The target is a MurR/RpiR family transcriptional regulator from an unclassified Rhizobium, and the sequence used here may be just one domain of it.

Target sequence: MVRAQSRLCAPKDLEAFRQMIATRLLVFPDRSERVARLALDRPEAIAFGTLQSVARECAVANTTVFRAAQAAGFDGFADFRMMFIRHVRSRHKEK

The site is mostly helical. It offers nonpolar side chains at Leu51 and Phe66, polar ones at Gln52, Asn62, Thr63 and Gln70, and a charged one at Arg67. A stretch from Asp75 to Arg81 adds further charges and accessible backbone groups. The binder is a 113-residue nanobody with three variable loops, CDR1, CDR2 and CDR3.

Starting nanobody: DVQLQASGGGSVQAGGSLRLSCVASQNLFDDYSWGWYRQVPGSQRERVALIKDDDTRYAGSVEGRFTISRDNAKNSIYLQMNNLKPEDSAVYYCRAQDAYSYWGQGTQVTVSS

Backbone model:
């Protein structure tokens, strides 16, 4: 079974992110789940946030936000955030 | 504006060691994560090592041979590369990220067999 390869298969967009969580291809252990939940419930909080603001909102350490981005297959928060920025922008254009 | 300056590349025989350095123009350590990446011509840039505070991660191909570290007082990160192999030859880039991402200029590492 796949060990630490989930980082190489980052979701291409928010819909893929939701599906990978729903099918348990992505699993967020411990407090990093709080970051994933925020990302699903309020993607704009990620899109317009910083590592620190997201950590504060989730009541987790900054390293937990970093680990959540890595668990989702991204190298860090900026890469993770970009997926949400693209999502927010695409929804505004379609209106 | 944040600027990153990578250095420490060079030519070395297989089995040798090199230490790369990356200096930021500003203090970034409270909020930023850092990384080293490498690229050979014709390929995509690949992740080598990441660090945030004391949390580190490595590409499988370099684990056990490379060590990423930081020195907050000098606004710097390092990559200690031991037991170098010809396939480690590449241009190495440092990166800092939080909400935005900043890249350093590349430094060439060449490992001859």
């Amino acid at each position: 079974m796949v060990r630490a390869q989930s980082r190489l298969c980052a979701p291409k967009d928010l819909e893929a992110f939701r599906q990978m969580i729903a099918t348990r291809l992505l699993v967020f252990p411990d407090r990093s789940e709080r970051v994933a939940r925020l990302a699903l419930d309020r993607p704009e909080a990620i899109a317009f946030g910083t590592l620190q603001s997201v950590a504060r909102e989730c009541a987790v350490a900054n390293t937990t936000v970093f680990r959540a981005a890595q668990a989702a297959g991204f190298d860090g928060f900026a890469d993770f955030r970009m997926m949400f920025i693209r999502h927010v922008r695409s929804r505004h254009k379609e209106k | 504006d944040v600027q990153l300056q990578a250095s420490g590349g060079g030519s070395v025989q297989a089995g040798g060691s090199l230490r790369l350095s990356c200096v930021a123009s500003q203090n970034l350590f409270d909020d930023y994560s850092w990384g080293w990446y490498r690229q050979v011509p014709g390929s995509q840039r690949e992740r080598v090592a990441l660090i945030k505070d004391d949390d580190t991660r490595y590409a499988g191909s370099v684990e056990g041979r490379f060590t990423i570290s930081r020195d907050n007082a000098k606004n710097s990160i390092y990559l200690q590369m031991n037991n170098l192999k010809p396939e480690d030859s590449a241009v190495y880039y440092c990166r800092a990220q939080d909400a935005y991402s900043y890249w350093g200029q590349g430094t060439q590492v060449t490992v001859s067999s």

Numbering runs sequentially along each chain and follows no antibody scheme. None of these nanobodies has been made or assayed, so every structure and binding effect is a computed prediction. All mutations are in the binder. Each mutant is built from and compared with the baseline, the best design so far, which changes only where stated.

Problem: What does Asp98Gln, in CDR3, do to the starting design?

Solution: It is predicted to be deleterious. Asp98 hydrogen-bonds to the backbone of target Leu51, and its own backbone pairs with that of target Ala78. The mutant cannot be placed reliably on the target. Glutamine's extra methylene may carry its polar end too far for this snug arrangement.

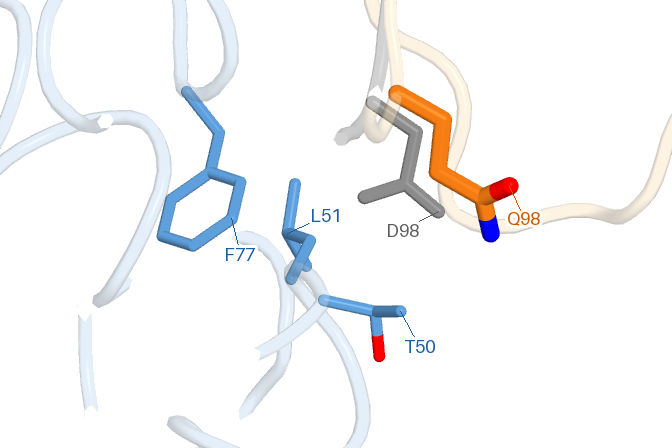
Asp98Gln beside target Thr50, Leu51 and Phe77, with the old side chain in gray, the new one in orange and target residues in blue. These views use one predicted model apiece and draw its polar contacts as dashes; the text counts only contacts that most of the models share.

Problem: How does Ser33Pro, in CDR1, fare?

Solution: Predicted affinity is lower. Ser33 rests against the ring of target Phe66, whereas the proline mutant has no dependable binding mode. Proline restricts the backbone and removes its NH group, which could distort this part of the nanobody.

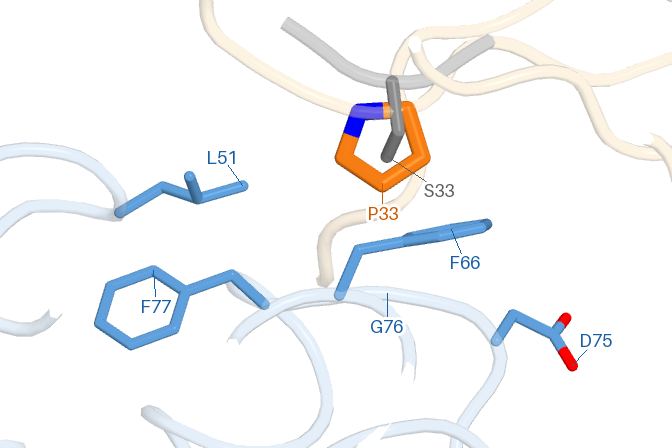
Ser33Pro with target Leu51, Phe66 and Asp75 to Phe77.

Problem: What follows from Asp98Asn, in CDR3?

Solution: It is predicted to boost binding greatly. Asn98 keeps the hydrogen bonds to the target backbone at Leu51 and Ala78, nestles against target Leu51 and adds a hydrogen bond to target Gln52. The backbone of binder Asp31 also bonds to that glutamine, while binder Arg57 draws away from target Gln70. Asparagine probably suits the spot because it keeps aspartate's length while replacing the charge with an amide that can donate hydrogen bonds. This mutant becomes the baseline.

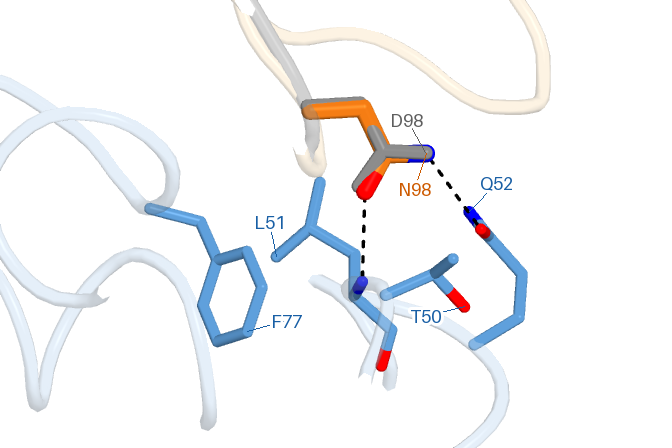
Asp98Asn with target Thr50, Leu51, Gln52 and Phe77.

Problem: What is the joint effect of Asp31Glu, Leu50Ile and Arg95Lys, one in each CDR?

Solution: The set is expected to hurt badly. In the baseline, Asp31 engages target Gln52, Leu50 lies against target Asp75, and Arg95 forms a salt bridge with target Asp79. Each swap preserves chemical class but alters reach or shape, and no credible complex emerges. This mutant cannot tell us which is responsible.

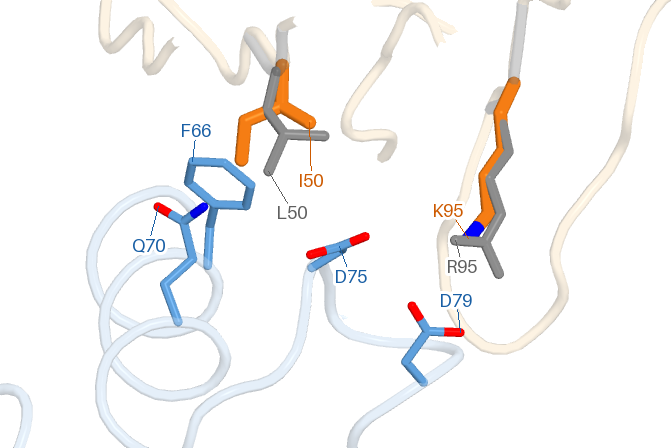
Leu50Ile and Arg95Lys with target Phe66, Gln70, Asp75 and Asp79.

Problem: What does Lys52Met, in CDR2, do?

Solution: It is predicted to be neutral. Lys52 lies against target Thr63 and Phe66, and the flexible, uncharged methionine extends that contact to target Leu51 and Asn62. Binder Arg57 regains target Gln70, and binder Arg47 no longer sits near the like charge of target Arg7. These changes look favorable, yet they bring no clear gain, so the baseline keeps lysine.

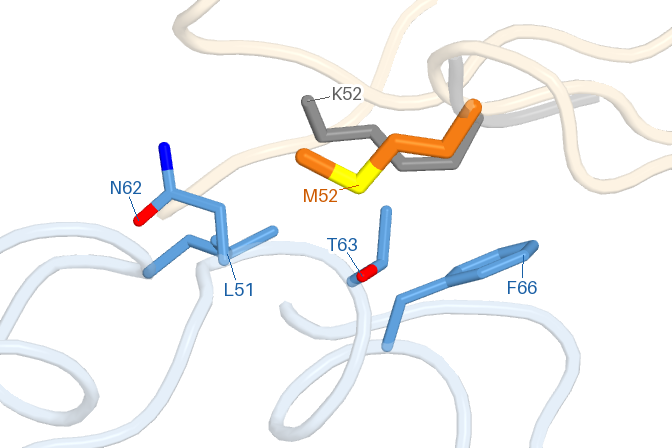
Lys52Met with target Leu51, Asn62, Thr63 and Phe66.

Problem: How does Asp31Gly, in CDR1, affect the baseline?

Solution: Predicted affinity is much lower. Asp31 leans on target Gln52 and hydrogen-bonds to it through its backbone. With glycine, the binding geometry is uncertain. Glycine could make the same bond in principle, so in this baseline the aspartate side chain may help hold the loop in position.

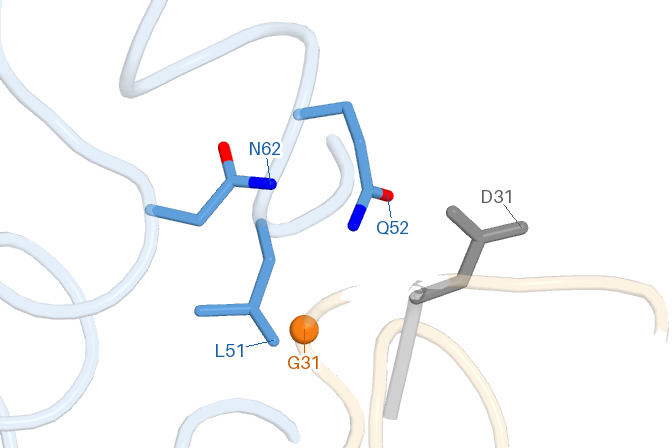
Asp31Gly with target Leu51, Gln52 and Asn62.

Problem: What comes of Ile51Phe, in CDR2?

Solution: It is predicted to be strongly deleterious. Binder Ile51 only grazes target Phe66, so its contacts do not explain why the mutant finds no convincing fit. This position usually points into the nanobody's core, where an aromatic ring might disturb the support for CDR2.

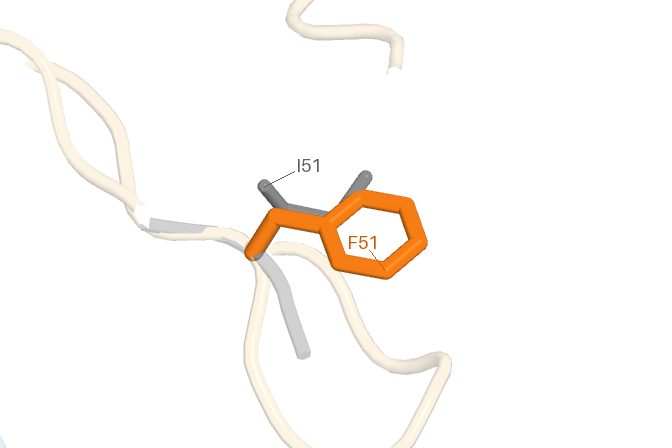
Ile51Phe, with no target residue close enough to be drawn.

Problem: What does Leu50Ile, in CDR2, do by itself?

Solution: It is predicted to diminish binding. Ile50 retains leucine's contact with target Asp75 and also reaches target Phe66, but binder Lys52 loses touch with target Thr63. Branching closer to the backbone may shift the neighboring residues. The loss is milder than when Asp31Glu and Arg95Lys accompany it, so those mutations seem to add a cost.

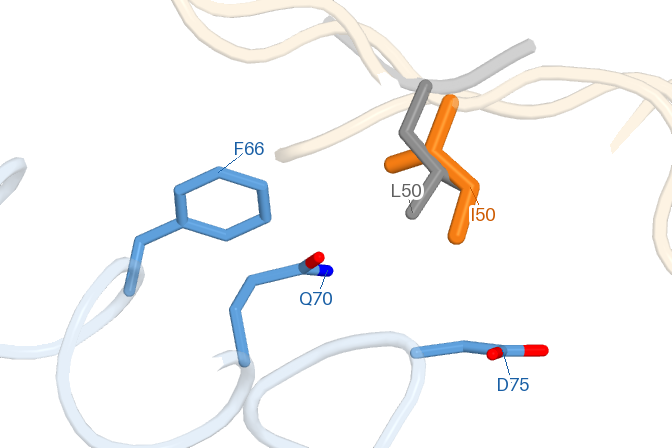
Leu50Ile with target Phe66, Gln70 and Asp75.

Problem: How does Ala99Met, in CDR3, fare?

Solution: It is expected to hurt severely. Ala99 tucks against target Arg81 and hydrogen-bonds to it through its backbone. The methionine mutant yields no trustworthy complex. A long side chain may prevent the close approach that this bond needs.

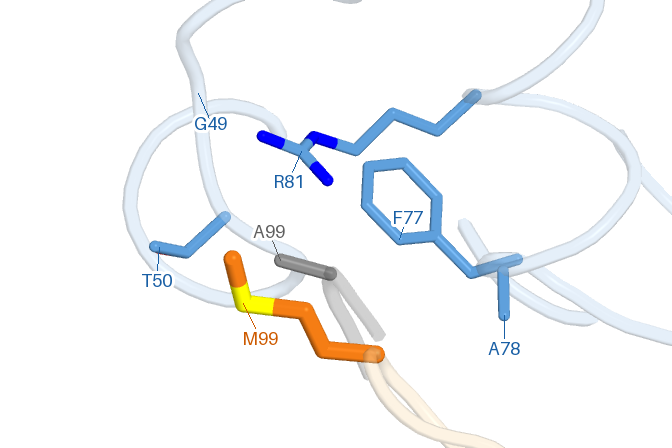
Ala99Met with target Gly49, Thr50, Phe77, Ala78 and Arg81.

Problem: And Ala99Leu, at the same position?

Solution: Predicted affinity falls sharply. The close fit of alanine against target Arg81 gives way to an uncertain placement. A branched hydrophobic side chain does no better than an unbranched one, which suggests that room is limited here.

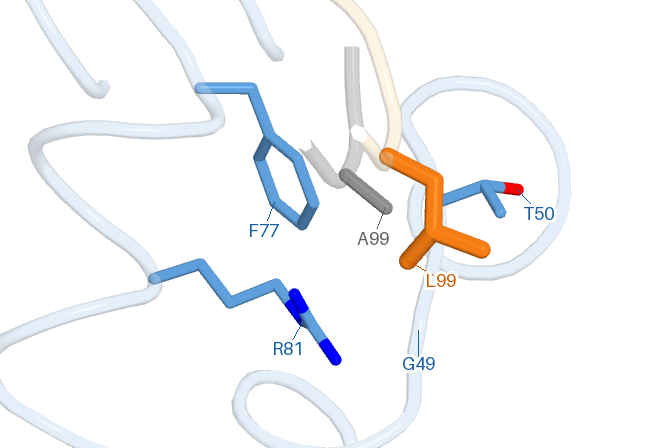
Ala99Leu with target Gly49, Thr50, Phe77 and Arg81.

Problem: What is the effect of Ser101Val, in CDR3?

Solution: It is predicted to diminish binding greatly. Ser101 merely brushes target Ala78, yet the valine mutant has no well-defined docking. The contacts offer little explanation, though a branched, nonpolar residue might reshape the loop that carries binder residues 97 to 99.

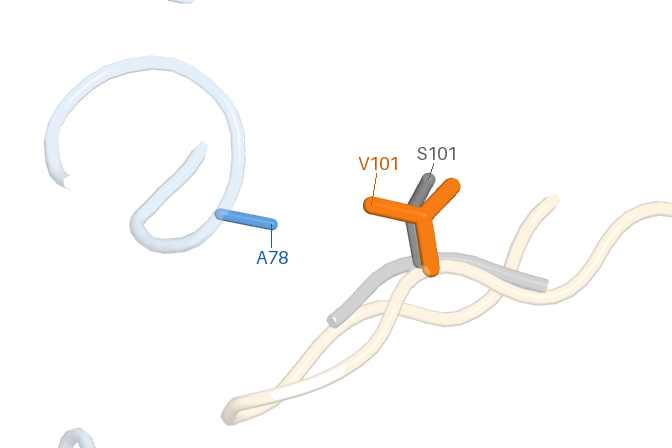
Ser101Val with target Ala78.

Problem: What happens with Asp31Ser, in CDR1?

Solution: It is predicted to be highly deleterious. The baseline's contact between Asp31 and target Gln52 has no reliable counterpart, since the mutant's position on the target is unresolved. A small polar side chain is apparently no substitute for aspartate in this setting.

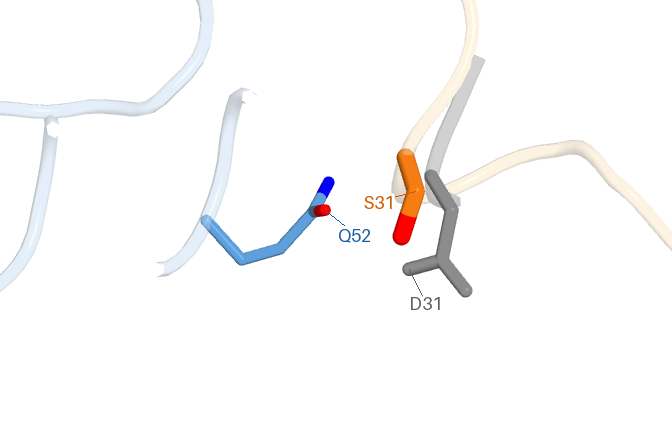
Asp31Ser with target Gln52.

Problem: How does Arg57Ser in CDR2, combined with Ala99Val and Tyr100Val in CDR3, fare?

Solution: Predicted affinity is far lower, and no dependable complex forms in the model. In the baseline, Arg57 only skims target Gln70, and Tyr100 skims target Ala78 and Arg81. Enlarging Ala99, which sits tight against target Arg81, is a plausible cause given the methionine and leucine results, but it is not isolated here.

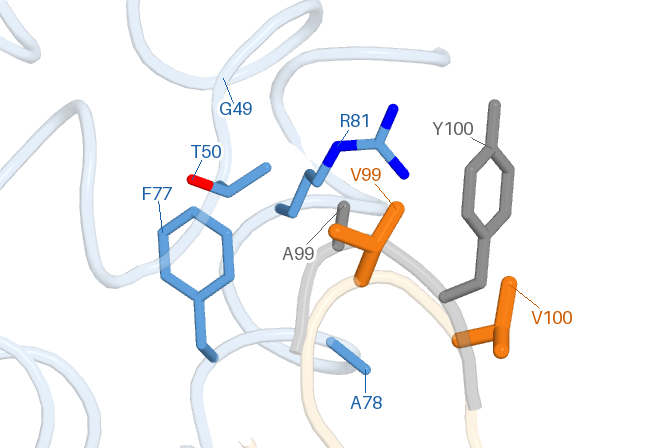
Ala99Val and Tyr100Val with target Gly49, Thr50, Phe77, Ala78 and Arg81.

Problem: What results from Asp30Glu and Asp31Gly in CDR1, together with Lys52Met in CDR2?

Solution: The combination is predicted to be beneficial. Asp30 had little contact with the target, but Glu30 takes over the backbone hydrogen bond to target Gln52 as Gly31 recedes. Met52 spreads across target Leu51, Asn62, Thr63 and Phe66, while binder Asn98 loses its snug contact with target Leu51 but keeps its hydrogen bonds.

Alone, Asp31Gly is predicted to be very harmful and Lys52Met neutral, so context matters. The handover to residue 30 may be what makes glycine acceptable, although Asp30Glu is never tried alone. All three mutations enter the baseline.

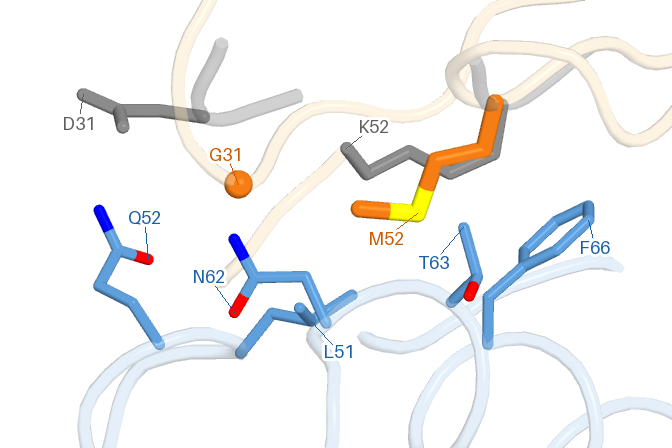
Lys52Met and Asp31Gly with target Leu51, Gln52, Asn62, Thr63 and Phe66.

Problem: What do Gly31Arg and Ser33Asp in CDR1 do alongside Met52Tyr in CDR2?

Solution: They are expected to hurt a great deal. Ser33 and Met52 both meet target Phe66 in the baseline, and Gly31 lies at the interface's edge. The mutant cannot be docked with any certainty. A charge beside that ring, or added bulk at 31 or 52, could each be to blame.

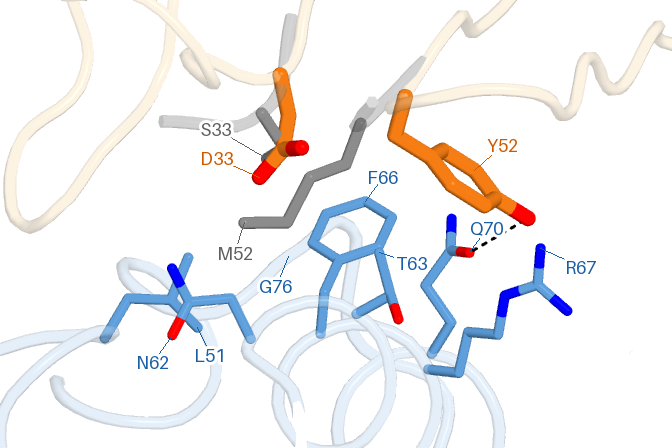
Met52Tyr and Ser33Asp with target residues including Leu51, Asn62, Thr63 and Phe66.

Problem: How does Phe29Asp, in CDR1, fare?

Solution: It is expected to help. Phe29 makes no lasting contact with the target, whereas Asp29 hydrogen-bonds to target Gln52, whose amide is a natural donor for a carboxylate. Binder Glu30 gives up its backbone bond to that glutamine, and binder Gln97 gains a bond to the backbone of target Phe77. The benefit plausibly comes from turning an idle position into a polar partner. Asp29 joins the baseline.

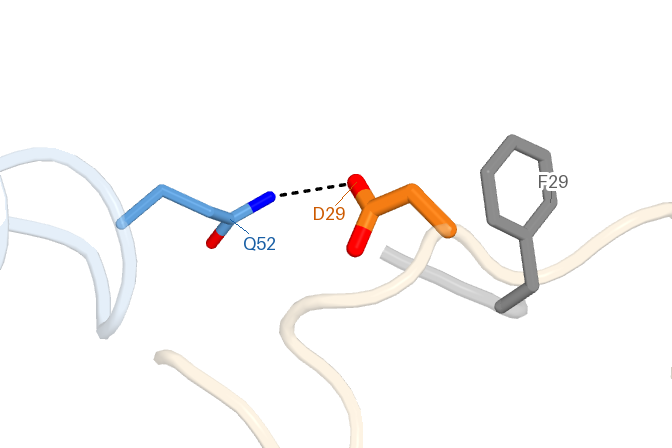
Phe29Asp with target Gln52.

Problem: What is the effect of the CDR1 reversions Asp29Phe and Glu30Asp, plus Arg57Gln in CDR2?

Solution: Predicted affinity is lower. Residue 29 loses its bond to target Gln52, and binder Gln97 loses its bond to target Phe77. Asp30 does engage target Gln52 and Asn62, and Gln57 keeps arginine's hydrogen bond to target Gln70 without placing a like charge near target Arg67. These apparent gains do not compensate. The result fits a useful role for Asp29, though the mutations are not separated.

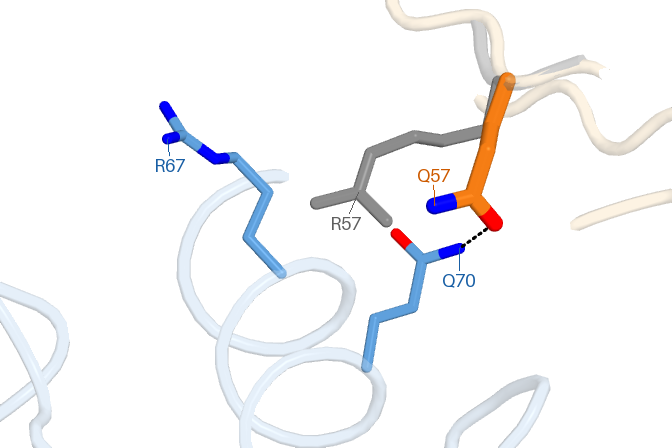
Arg57Gln with target Arg67 and Gln70.

Problem: What follows from Leu50Arg in CDR2 with Asn98Val and Tyr100Asp in CDR3?

Solution: The set is predicted to diminish binding drastically, and the nanobody adopts a different orientation. Arg50 hydrogen-bonds to target Gln70 in place of leucine's contact with target Asp75, and Asp100 has no stable partner. Val98 sits by target Thr63, without asparagine's bonds to target Leu51, Gln52 and Ala78. Losing that anchor may well contribute, but the other mutations could too.

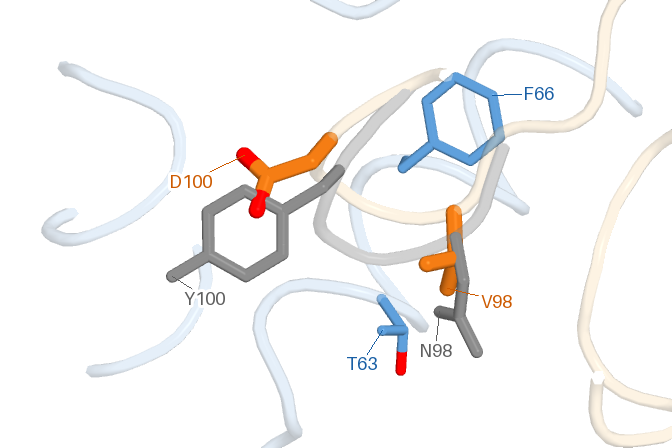
Asn98Val and Tyr100Asp with target Thr63 and Phe66.

Problem: How do Met52Leu, Asp55Asn and Arg57Lys, all in CDR2, fare together?

Solution: They are predicted to be strongly deleterious. Leu52 covers the same target residues as methionine. Asn55, however, loses aspartate's salt bridge to target Arg67 and its contact with target Phe66, settling by target Thr63, and Lys57 no longer hydrogen-bonds to target Gln70.

Elsewhere, binder Arg47 and Arg95 gain interactions with target Asp75, and binder Leu50 shifts from there to target Phe66. Binder Asp53 leaves target Thr63, and binder Gln97 loses its bond to the backbone of target Asp79. The missing salt bridge is a reasonable suspect, but no mutant tests it alone.

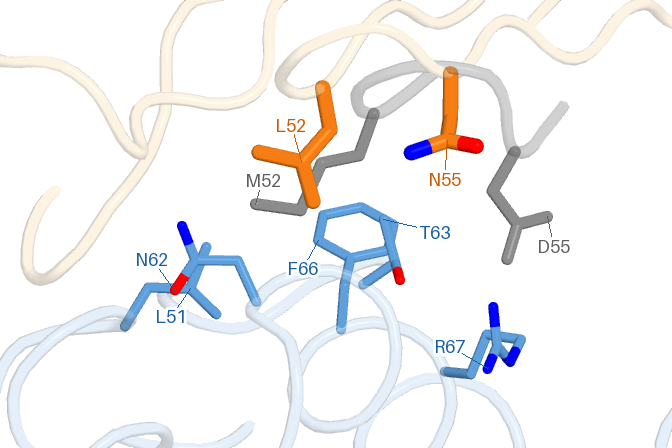
Met52Leu and Asp55Asn with target Leu51, Asn62, Thr63, Phe66 and Arg67.

The best design overall carries Phe29Asp, Asp30Glu, Asp31Gly, Lys52Met and Asp98Asn. Its interface is modelled with confidence, and its predicted affinity is far higher than that of the start.

Final nanobody: DVQLQASGGGSVQAGGSLRLSCVASQNLDEGYSWGWYRQVPGSQRERVALIMDDDTRYAGSVEGRFTISRDNAKNSIYLQMNNLKPEDSAVYYCRAQNAYSYWGQGTQVTVSS

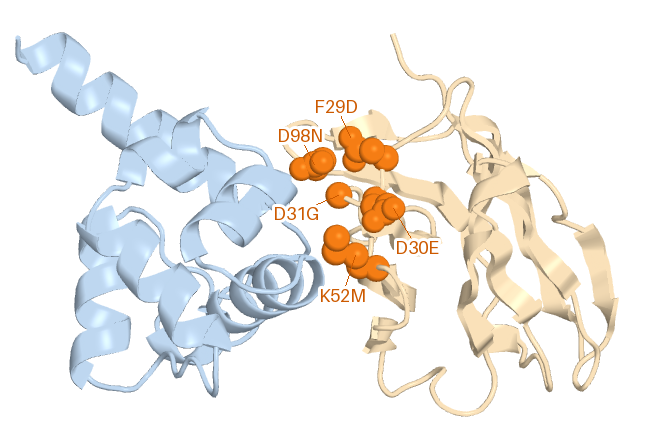
The whole final complex, with the target in pale blue, the binder in pale orange and side chains that differ from the start as orange spheres.

Against this target, the predictions favor a CDR3 that hydrogen-bonds closely to the target backbone. That means glutamine at binder position 97 along target Phe77 to Asp79, a short neutral amide at 98 for target Leu51, Gln52 and Ala78, and a small alanine at 99 beside target Arg81. They also favor a CDR1 partner for target Gln52, best supplied here by Asp29.

Around target Phe66, the preferred design has a small serine at 33 and a flexible methionine at 52, although lysine does about as well in an earlier baseline. It pairs opposite charges, with binder Asp55 at target Arg67, binder Arg47 at target Asp75 and binder Arg95 at target Asp79. Binder Tyr37 and Leu50 also meet target Asp75, and binder Arg57 bonds to target Gln70. The individual worth of most of these contacts is untested.

The predictions argue against bulk at binder position 99, glutamine at 98, proline at 33, isoleucine at 50, phenylalanine at 51 and valine at 101. They also disfavor replacing Asp31 on its own, since glycine there is tolerated only in company with Glu30 and Met52.